# Side-chain replacements in a minibinder against a Salix J domain-containing protein

The target was a J domain-containing protein from Salix, possibly a single domain of it.

Target sequence: MLGVAEEQFLGKRFRAAYDTAMVAKTLDPFFGDGCIEKHLAVYRVHTSSLSKNSLTGDTDWHCVLGIKDRRAARREIILRFCRNLKLVHPDYNPSSAARGAYELISNALMALIEISVM

Starting binder: SSKERRKVFFQSILDEVDEAVDKEAKKHGVDDPEDIKEIRKNFRIAYEEFLSDDDNDDPRLFRDVLRTIKRILIASYASAVRQRALAEAAQ

Predicted complex (target, then binder):
């Protein structure tokens, strides 16, 4: 099942890869000792990166980190980044989607962390 | 207890990475003490996440998370320093 999800990801069908990984989780919830959760995380990040901020047209970086409340404080942004990084970090995630997901959440943190330039 | 030993070990990793902040920040042009203080403050939020009740028994992952956040924060502040300098030069 995860081999199918990986082929779907390589074909740029990110939501299909996520749905396939969800099916694999349902059929064998103990498979890979967290491997399925790591695949779900990277496919979710890639799927979320297709969402756009309706006001700016840019990537919805809150969506990339899984944050629903756009008023989220800096502390929550960093905590969500950490939670995603634990699952998507390329050294700890076997999926071919891991490097891209890592770069996406890193860009999200940089975009959402507001540092004064004045 | 094993939880207490993990906490002490994770604190030593935090201290190691935290001690490198000043040197690495200055290497990238971030010299303002307030910026360095903010970098340290934000970087330590990752430590709080690892003190939660979830399973935090992989010290390699913890170290790599801290190093990643440190790198991103220093890069963000370095960019802000460059933007401040450009804005000042345009006046």
């Amino acid at each position: 099942m995860l081999g199918v999800a990986e082929e779907q990801f390589l074909g740029k069908r990110f939501r299909a890869a996520y749905d396939t990984a969800m099916v694999a989780k349902t059929l064998d919830p103990f498979f890979g000792d967290g491997c399925i959760e790591k695949h779900l995380a990277v496919y979710r990040v890639h799927t979320s990166s297709l969402s756009k901020n309706s006001l700016t047209g840019d990537t919805d970086w809150h969506c990339v980190l899984g944050i629903k409340d756009r008023r989220a404080a800096r502390r929550e942004i960093i905590l969500r980044f950490c939670r995603n990084l634990k699952l998507v970090h390329p050294d700890y995630n076997p999926s071919s989607a891991a490097r891209g997901a890592y770069e996406l959440i890193s860009n999200a943190l940089m975009a959402l962390i507001e540092i004064s330039v004045m | 207890s094993s939880k207490e030993r993990r906490k002490v070990f994770f604190q030593s990793i935090l201290d190691e990475v935290d001690e490198a902040v000043d040197k690495e920040a200055k290497k990238h042009g971030v010299d303002d003490p307030e910026d360095i203080k903010e970098i340290r403050k934000n970087f330590r939020i990752a430590y709080e996440e690892f003190l939660s009740d979830d399973d935090n028994d992989d010290p390699r992952l913890f170290r790599d998370v801290l190093r990643t956040i440190k790198r991103i924060l220093i890069a963000s502040y370095a960019s802000a320093v460059r933007q401040r300098a450009l804005a000042e030069a345009a006046q």

All structures and outcomes described here were computed from models of the interface, and none was measured.

## E34K+E38Q

In the starting binder, E38 on helix 2 formed a salt bridge with target R74, while E34 had no lasting contact. Given E34K+E38Q, the binder was predicted to bind worse than the template, meaning the best design so far. Q38 still hydrogen-bonded to R74, and K34 stayed unengaged. Both replacements removed negative charge, which may have been costly opposite this basic part of the target.

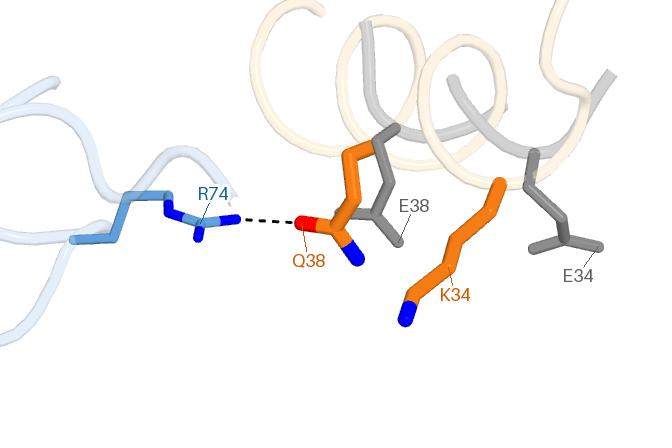
E38Q and E34K with target R74, showing old side chains in gray, new ones in orange and target residues in blue. These views use one predicted model apiece and draw its polar contacts as dashes; the discussion ignores those that don't recur across predictions.

## R60Q+L73F

On binder helix 3, R60 packed against target Y92 and shared a backbone hydrogen bond with it, while L73 grazed target I113. Swapped into the template, R60Q+L73F left predicted binding about the same. Q60 kept the hydrogen bond without the packing, and F73 reached target I78 and I113. The gain and loss may have offset each other.

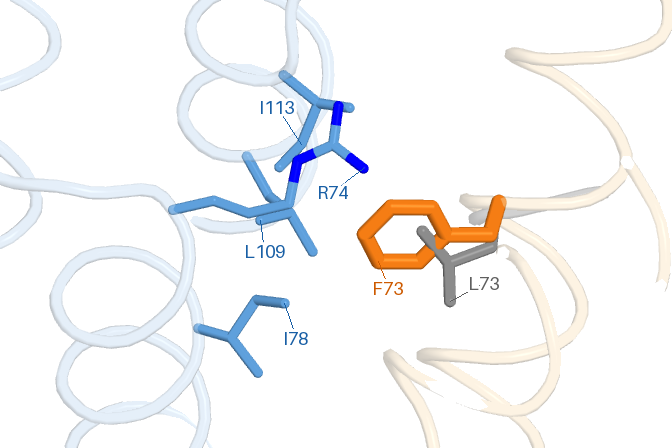
L73F with target R74, I78, L109 and I113.

## V65E+Q83S

Binder V65 rested on target L85, and binder Q83 on target V117. Set against the template, V65E+Q83S was modelled as a far weaker binder. E65 still touched L85 and hydrogen-bonded to target H89, but S83 lost contact, the pose shifted, and binder R60 and D64 lost bonds to target Y92. A carboxylate beside a leucine was a plausible cause, since shielding a charge from water is costly.

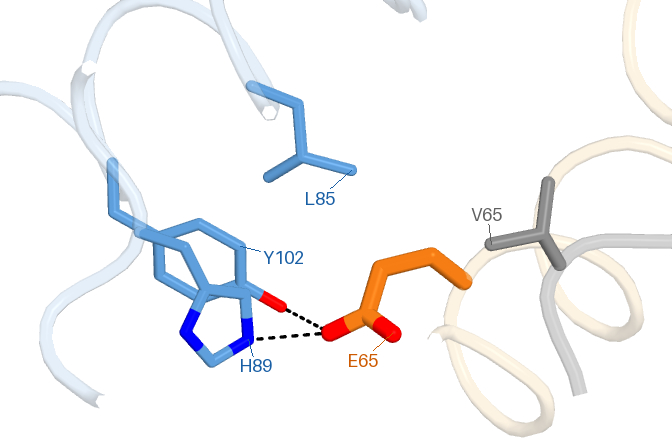
V65E with target L85, H89 and Y102, the old binder laid onto the new pose.

## E48N+A80F

Binder E48 formed a salt bridge with target R75, and binder A80 sat against target I115. With E48N+A80F, predicted affinity was lowered. N48 made no steady contact. F80 spread over target I113, E114 and V117, while binder Y77, Q83 and R84 lost contacts along target residues 115–117. The ring may have displaced as much as it added, leaving the lost salt bridge uncompensated.

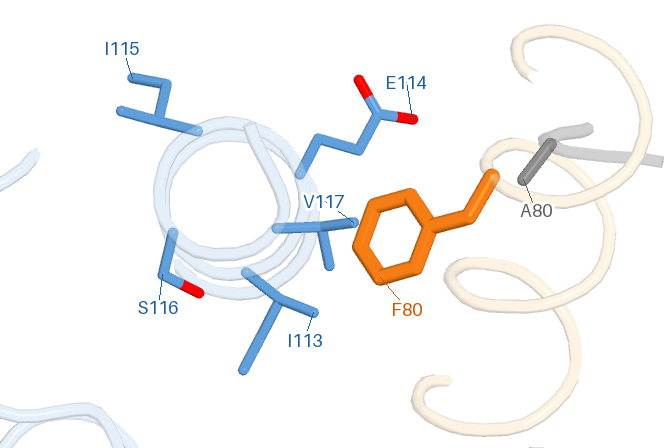
A80F with target I113 through V117.

## R60M+R84G

Binder R60 lay against target Y92, while binder R84 packed on target V117 and hydrogen-bonded to the backbone of S116. The R60M+R84G mutant was expected to bind less avidly than the template. M60 kept only the backbone bond, as Q60 had without an overall penalty. That cast suspicion on G84, which hardly reached V117 and, being glycine, could also have loosened the helix.

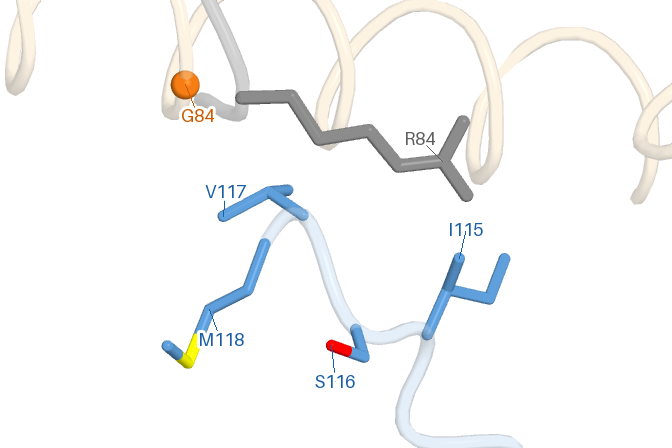
R84G with target I115, S116, V117 and M118.

## A46K+S76V

Binder A46 brushed target C82, and binder S76 lay just within reach of target M110, I113 and I115. Once given A46K+S76V, the binder was predicted to bind far worse. V76 packed on I115 and K46 found no partner. The pose moved, and binder N42 and I45 both came away from target I78. Either larger side chain might have wedged the surfaces apart.

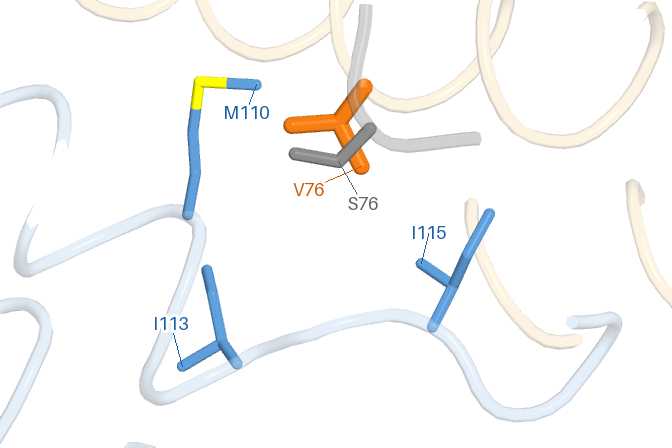
S76V with target M110, I113 and I115.

## S76A+Y77F

Binder S76 made only glancing contacts, and its neighbor Y77 packed on target I115. Introducing S76A+Y77F did not appreciably alter modelled binding. A76 settled on target M110 and I113, and F77 on I113 and V117, while binder A80, Q83 and R84 lost contacts. Neither hydroxyl appeared essential against this largely nonpolar surface.

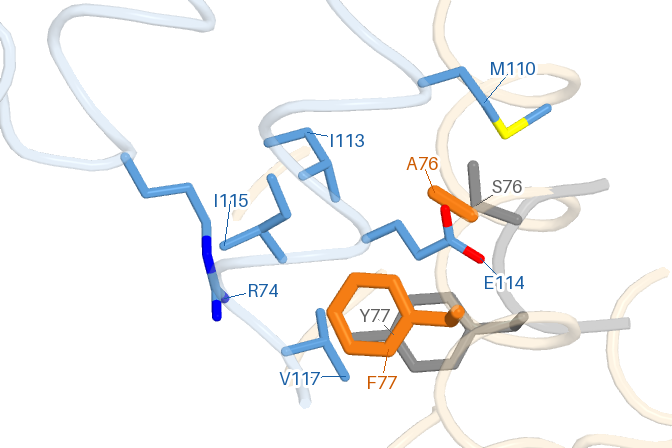
S76A and Y77F with target R74, M110, I113, E114, I115 and V117.

## D64F+R84E

Binder D64 packed against and hydrogen-bonded to target Y92, close to the like charge of target D91. Binder R84 held target S116 and V117. Compared with the template, D64F+R84E was a much weaker binder in the prediction. F64 packed on target H89 and Y92, E84 made no stable contact, and binder R60 let go of Y92. Losing hydrogen bonds at both sites apparently outweighed any relief from charge repulsion.

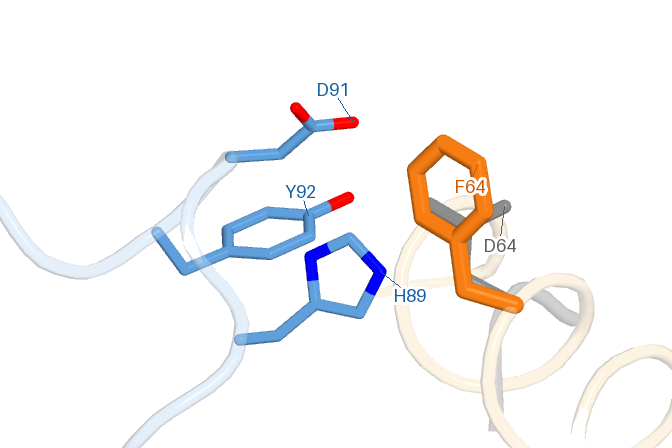
D64F with target H89, D91 and Y92.

## D58M+L61F

Binder D58, in the loop before helix 3, skimmed target Y92. Binder L61 packed on target K86 and Y92, with a backbone hydrogen bond to the latter. For D58M+L61F, computed affinity fell sharply. M58 packed on Y92 and F61 retained both packing partners, but the hydrogen bond disappeared, as did the contacts of binder R60 with Y92. A rigid ring may have fitted this site less well than leucine.

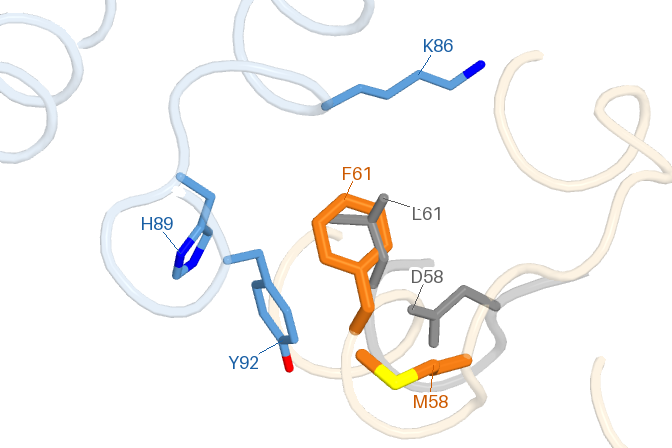
L61F and D58M with target K86, H89 and Y92.

## F50L+R84Y

Binder F50 leaned on target K86, and binder R84 on target V117, with its bond to S116 alongside. The F50L+R84Y mutant was predicted to bind about as well as the template. L50 kept the K86 contact, and Y84 packed on V117 without the hydrogen bond. Taken with the glycine and glutamate mutants, this suggested that covering V117 mattered more than that bond.

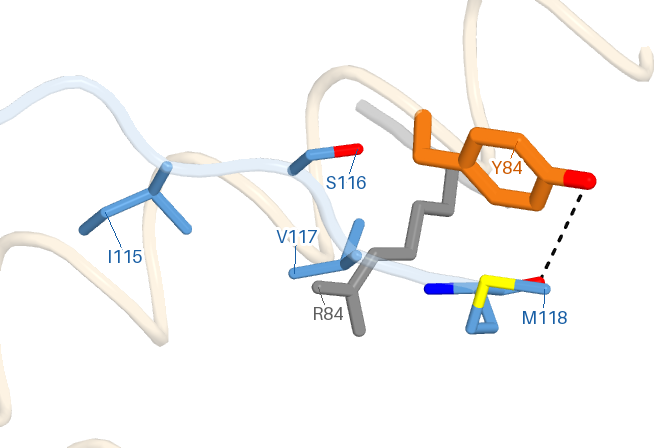
R84Y with target I115, S116, V117 and M118.

## D58I+L61F

Binder D58 lay at the edge of target Y92, and binder L61 against target K86 and Y92. With D58I+L61F, the binder was expected to bind far worse. I58 made no persistent contact. F61 kept its packing and, this time, the backbone bond, yet binder R60 again lost Y92. The shared L61F was the natural suspect, although both mutants also gave up the aspartate at 58.

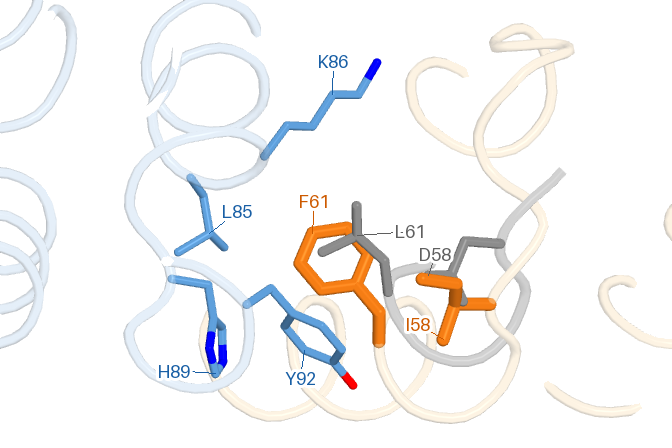
L61F and D58I with target L85, K86, H89 and Y92.

## I72Y+Y77V

Binder I72 sat among target F81, S106, L109 and M110, and binder Y77 covered target I115. Placed in the template, I72Y+Y77V impaired predicted binding. Y72 lost F81, V77 lost steady contact altogether, and binder R60 and L61 lost their backbone bonds to target Y92. Tyrosine may have been too large for the first site, and valine too short for the second.

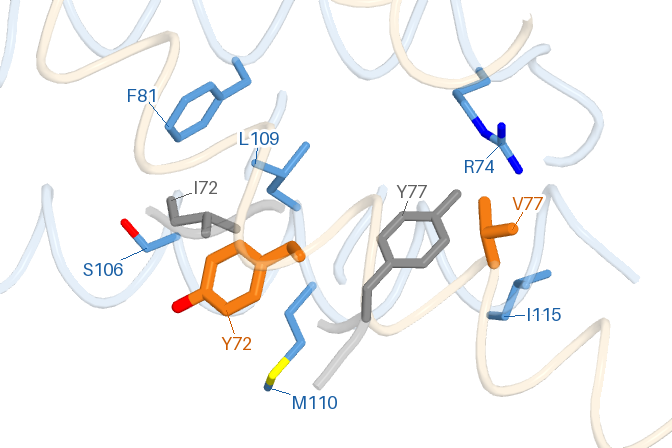
I72Y and Y77V with target R74, F81, S106, L109, M110 and I115.

## E49Y+T68I

Binder E49 formed salt bridges with target R83 and K86, while binder T68 packed on target F81, L85 and Y102. Set against the template, E49Y+T68I was a stronger predicted binder, and it became the new template. Y49 lay across target L79, C82 and R83, and I68 packed on F81 and Y102. Binder R60 lost target Y92, but the loop engaged instead: binder D55 and N56 hydrogen-bonded to K86, and D58 to Y92. Better nonpolar coverage and these bonds plausibly outweighed the salt bridges, though neither replacement could be credited alone.

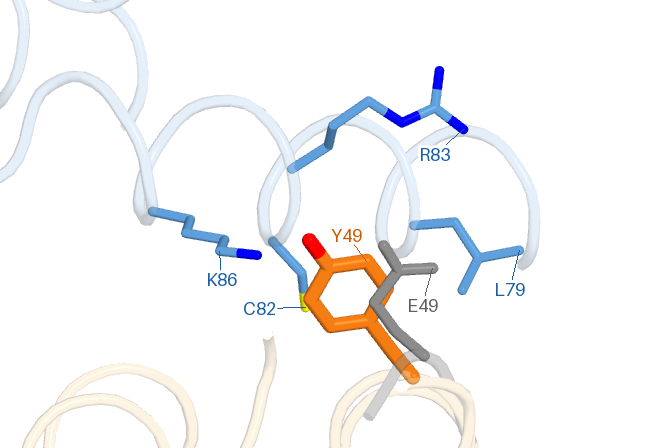
E49Y with target L79, C82, R83 and K86.

## V65T+I68K

In the new template, binder V65 packed on target F81 and L85, and binder I68 on F81 and Y102. With V65T+I68K, modelled affinity was reduced. T65 kept only L85 and K68 only Y102, while hydrogen bonds from binder D55 to target K86 and binder D64 to target H89 were lost. A charged lysine was probably a poor match for the aromatic patch.

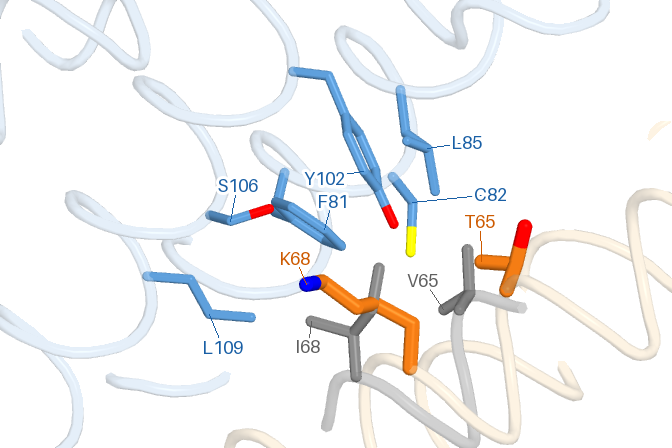
I68K and V65T with target F81, C82, L85, Y102, S106 and L109.

## I72L+Y77D

Binder I72 now packed on target L109, M110 and I113, and binder Y77 on target I115 and V117. The I72L+Y77D mutant was predicted to bind far less avidly than the template. The pose shifted, with L72 facing target F81 and S106 and D77 forming a salt bridge with target R74. That bridge apparently could not repay the lost hydrophobic packing, though leucine's different branching may also have contributed.

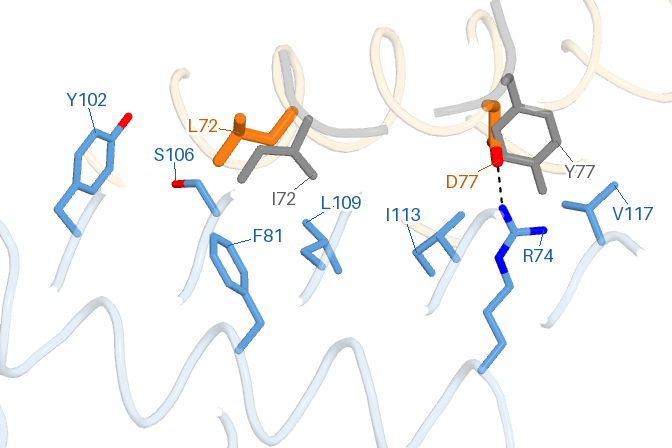
I72L and Y77D with target R74, F81, Y102, S106, L109, I113 and V117, the old binder laid onto the new pose.

## V65T+I72V

Binder V65 touched target F81 and L85, and binder I72 touched target L109, M110 and I113. Given V65T+I72V, the binder was predicted to bind better, and both replacements were kept. T65 held L85, and V72 held L109 and M110. Nearby, binder I68 gained L85, I69 gained F81 and A75 gained M110. The smaller valine may have let helix 3 seat more snugly, although its effect was not isolated. The result also pointed to lysine as the likelier liability in V65T+I68K.

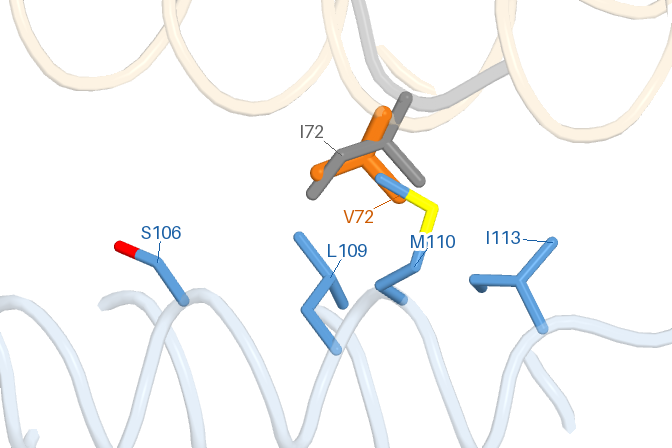
I72V with target S106, L109, M110 and I113.

## The resulting design

The best design overall carried E49Y+V65T+T68I+I72V. It was predicted to bind better than the starting binder, with a confidently modelled interface.

Final binder: SSKERRKVFFQSILDEVDEAVDKEAKKHGVDDPEDIKEIRKNFRIAYEYFLSDDDNDDPRLFRDTLRIIKRVLIASYASAVRQRALAEAAQ

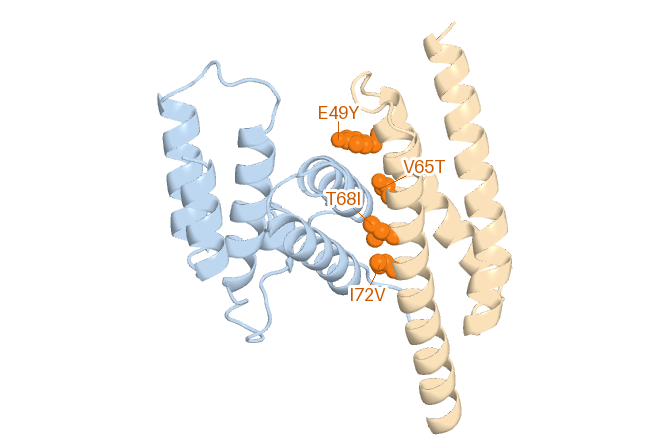
The final complex, with the target in pale blue, the binder in pale orange and the side chains that differ from the start as orange spheres.

## What the predictions favored

The predictions favored closely fitted nonpolar side chains along binder helix 3: leucine at 61 against target L85, K86, H89 and Y92, isoleucines at 68 and 69 against target F81, and valine at 72 against target L109 and M110. Binder position 65 suited a small, uncharged residue beside target L85. On helix 2, binder I45 and an aromatic Y49 covered the target helix from R75 to R83.

Toward the target's C terminus, the models favored small residues at binder positions 76 and 80, an aromatic at 77, and a side chain at 84 long enough to cover target V117. Polar binder residues supplied hydrogen bonds around the edges: N42 to target R74, N56 to K86, D58 to Y92 and D64 to H89.

Features to avoid were charge at binder positions 65, 68 or 77, added bulk at 61, 72 or 76, and glycine or glutamate at 84. Because every mutant carried two replacements, each of these preferences remained an inference.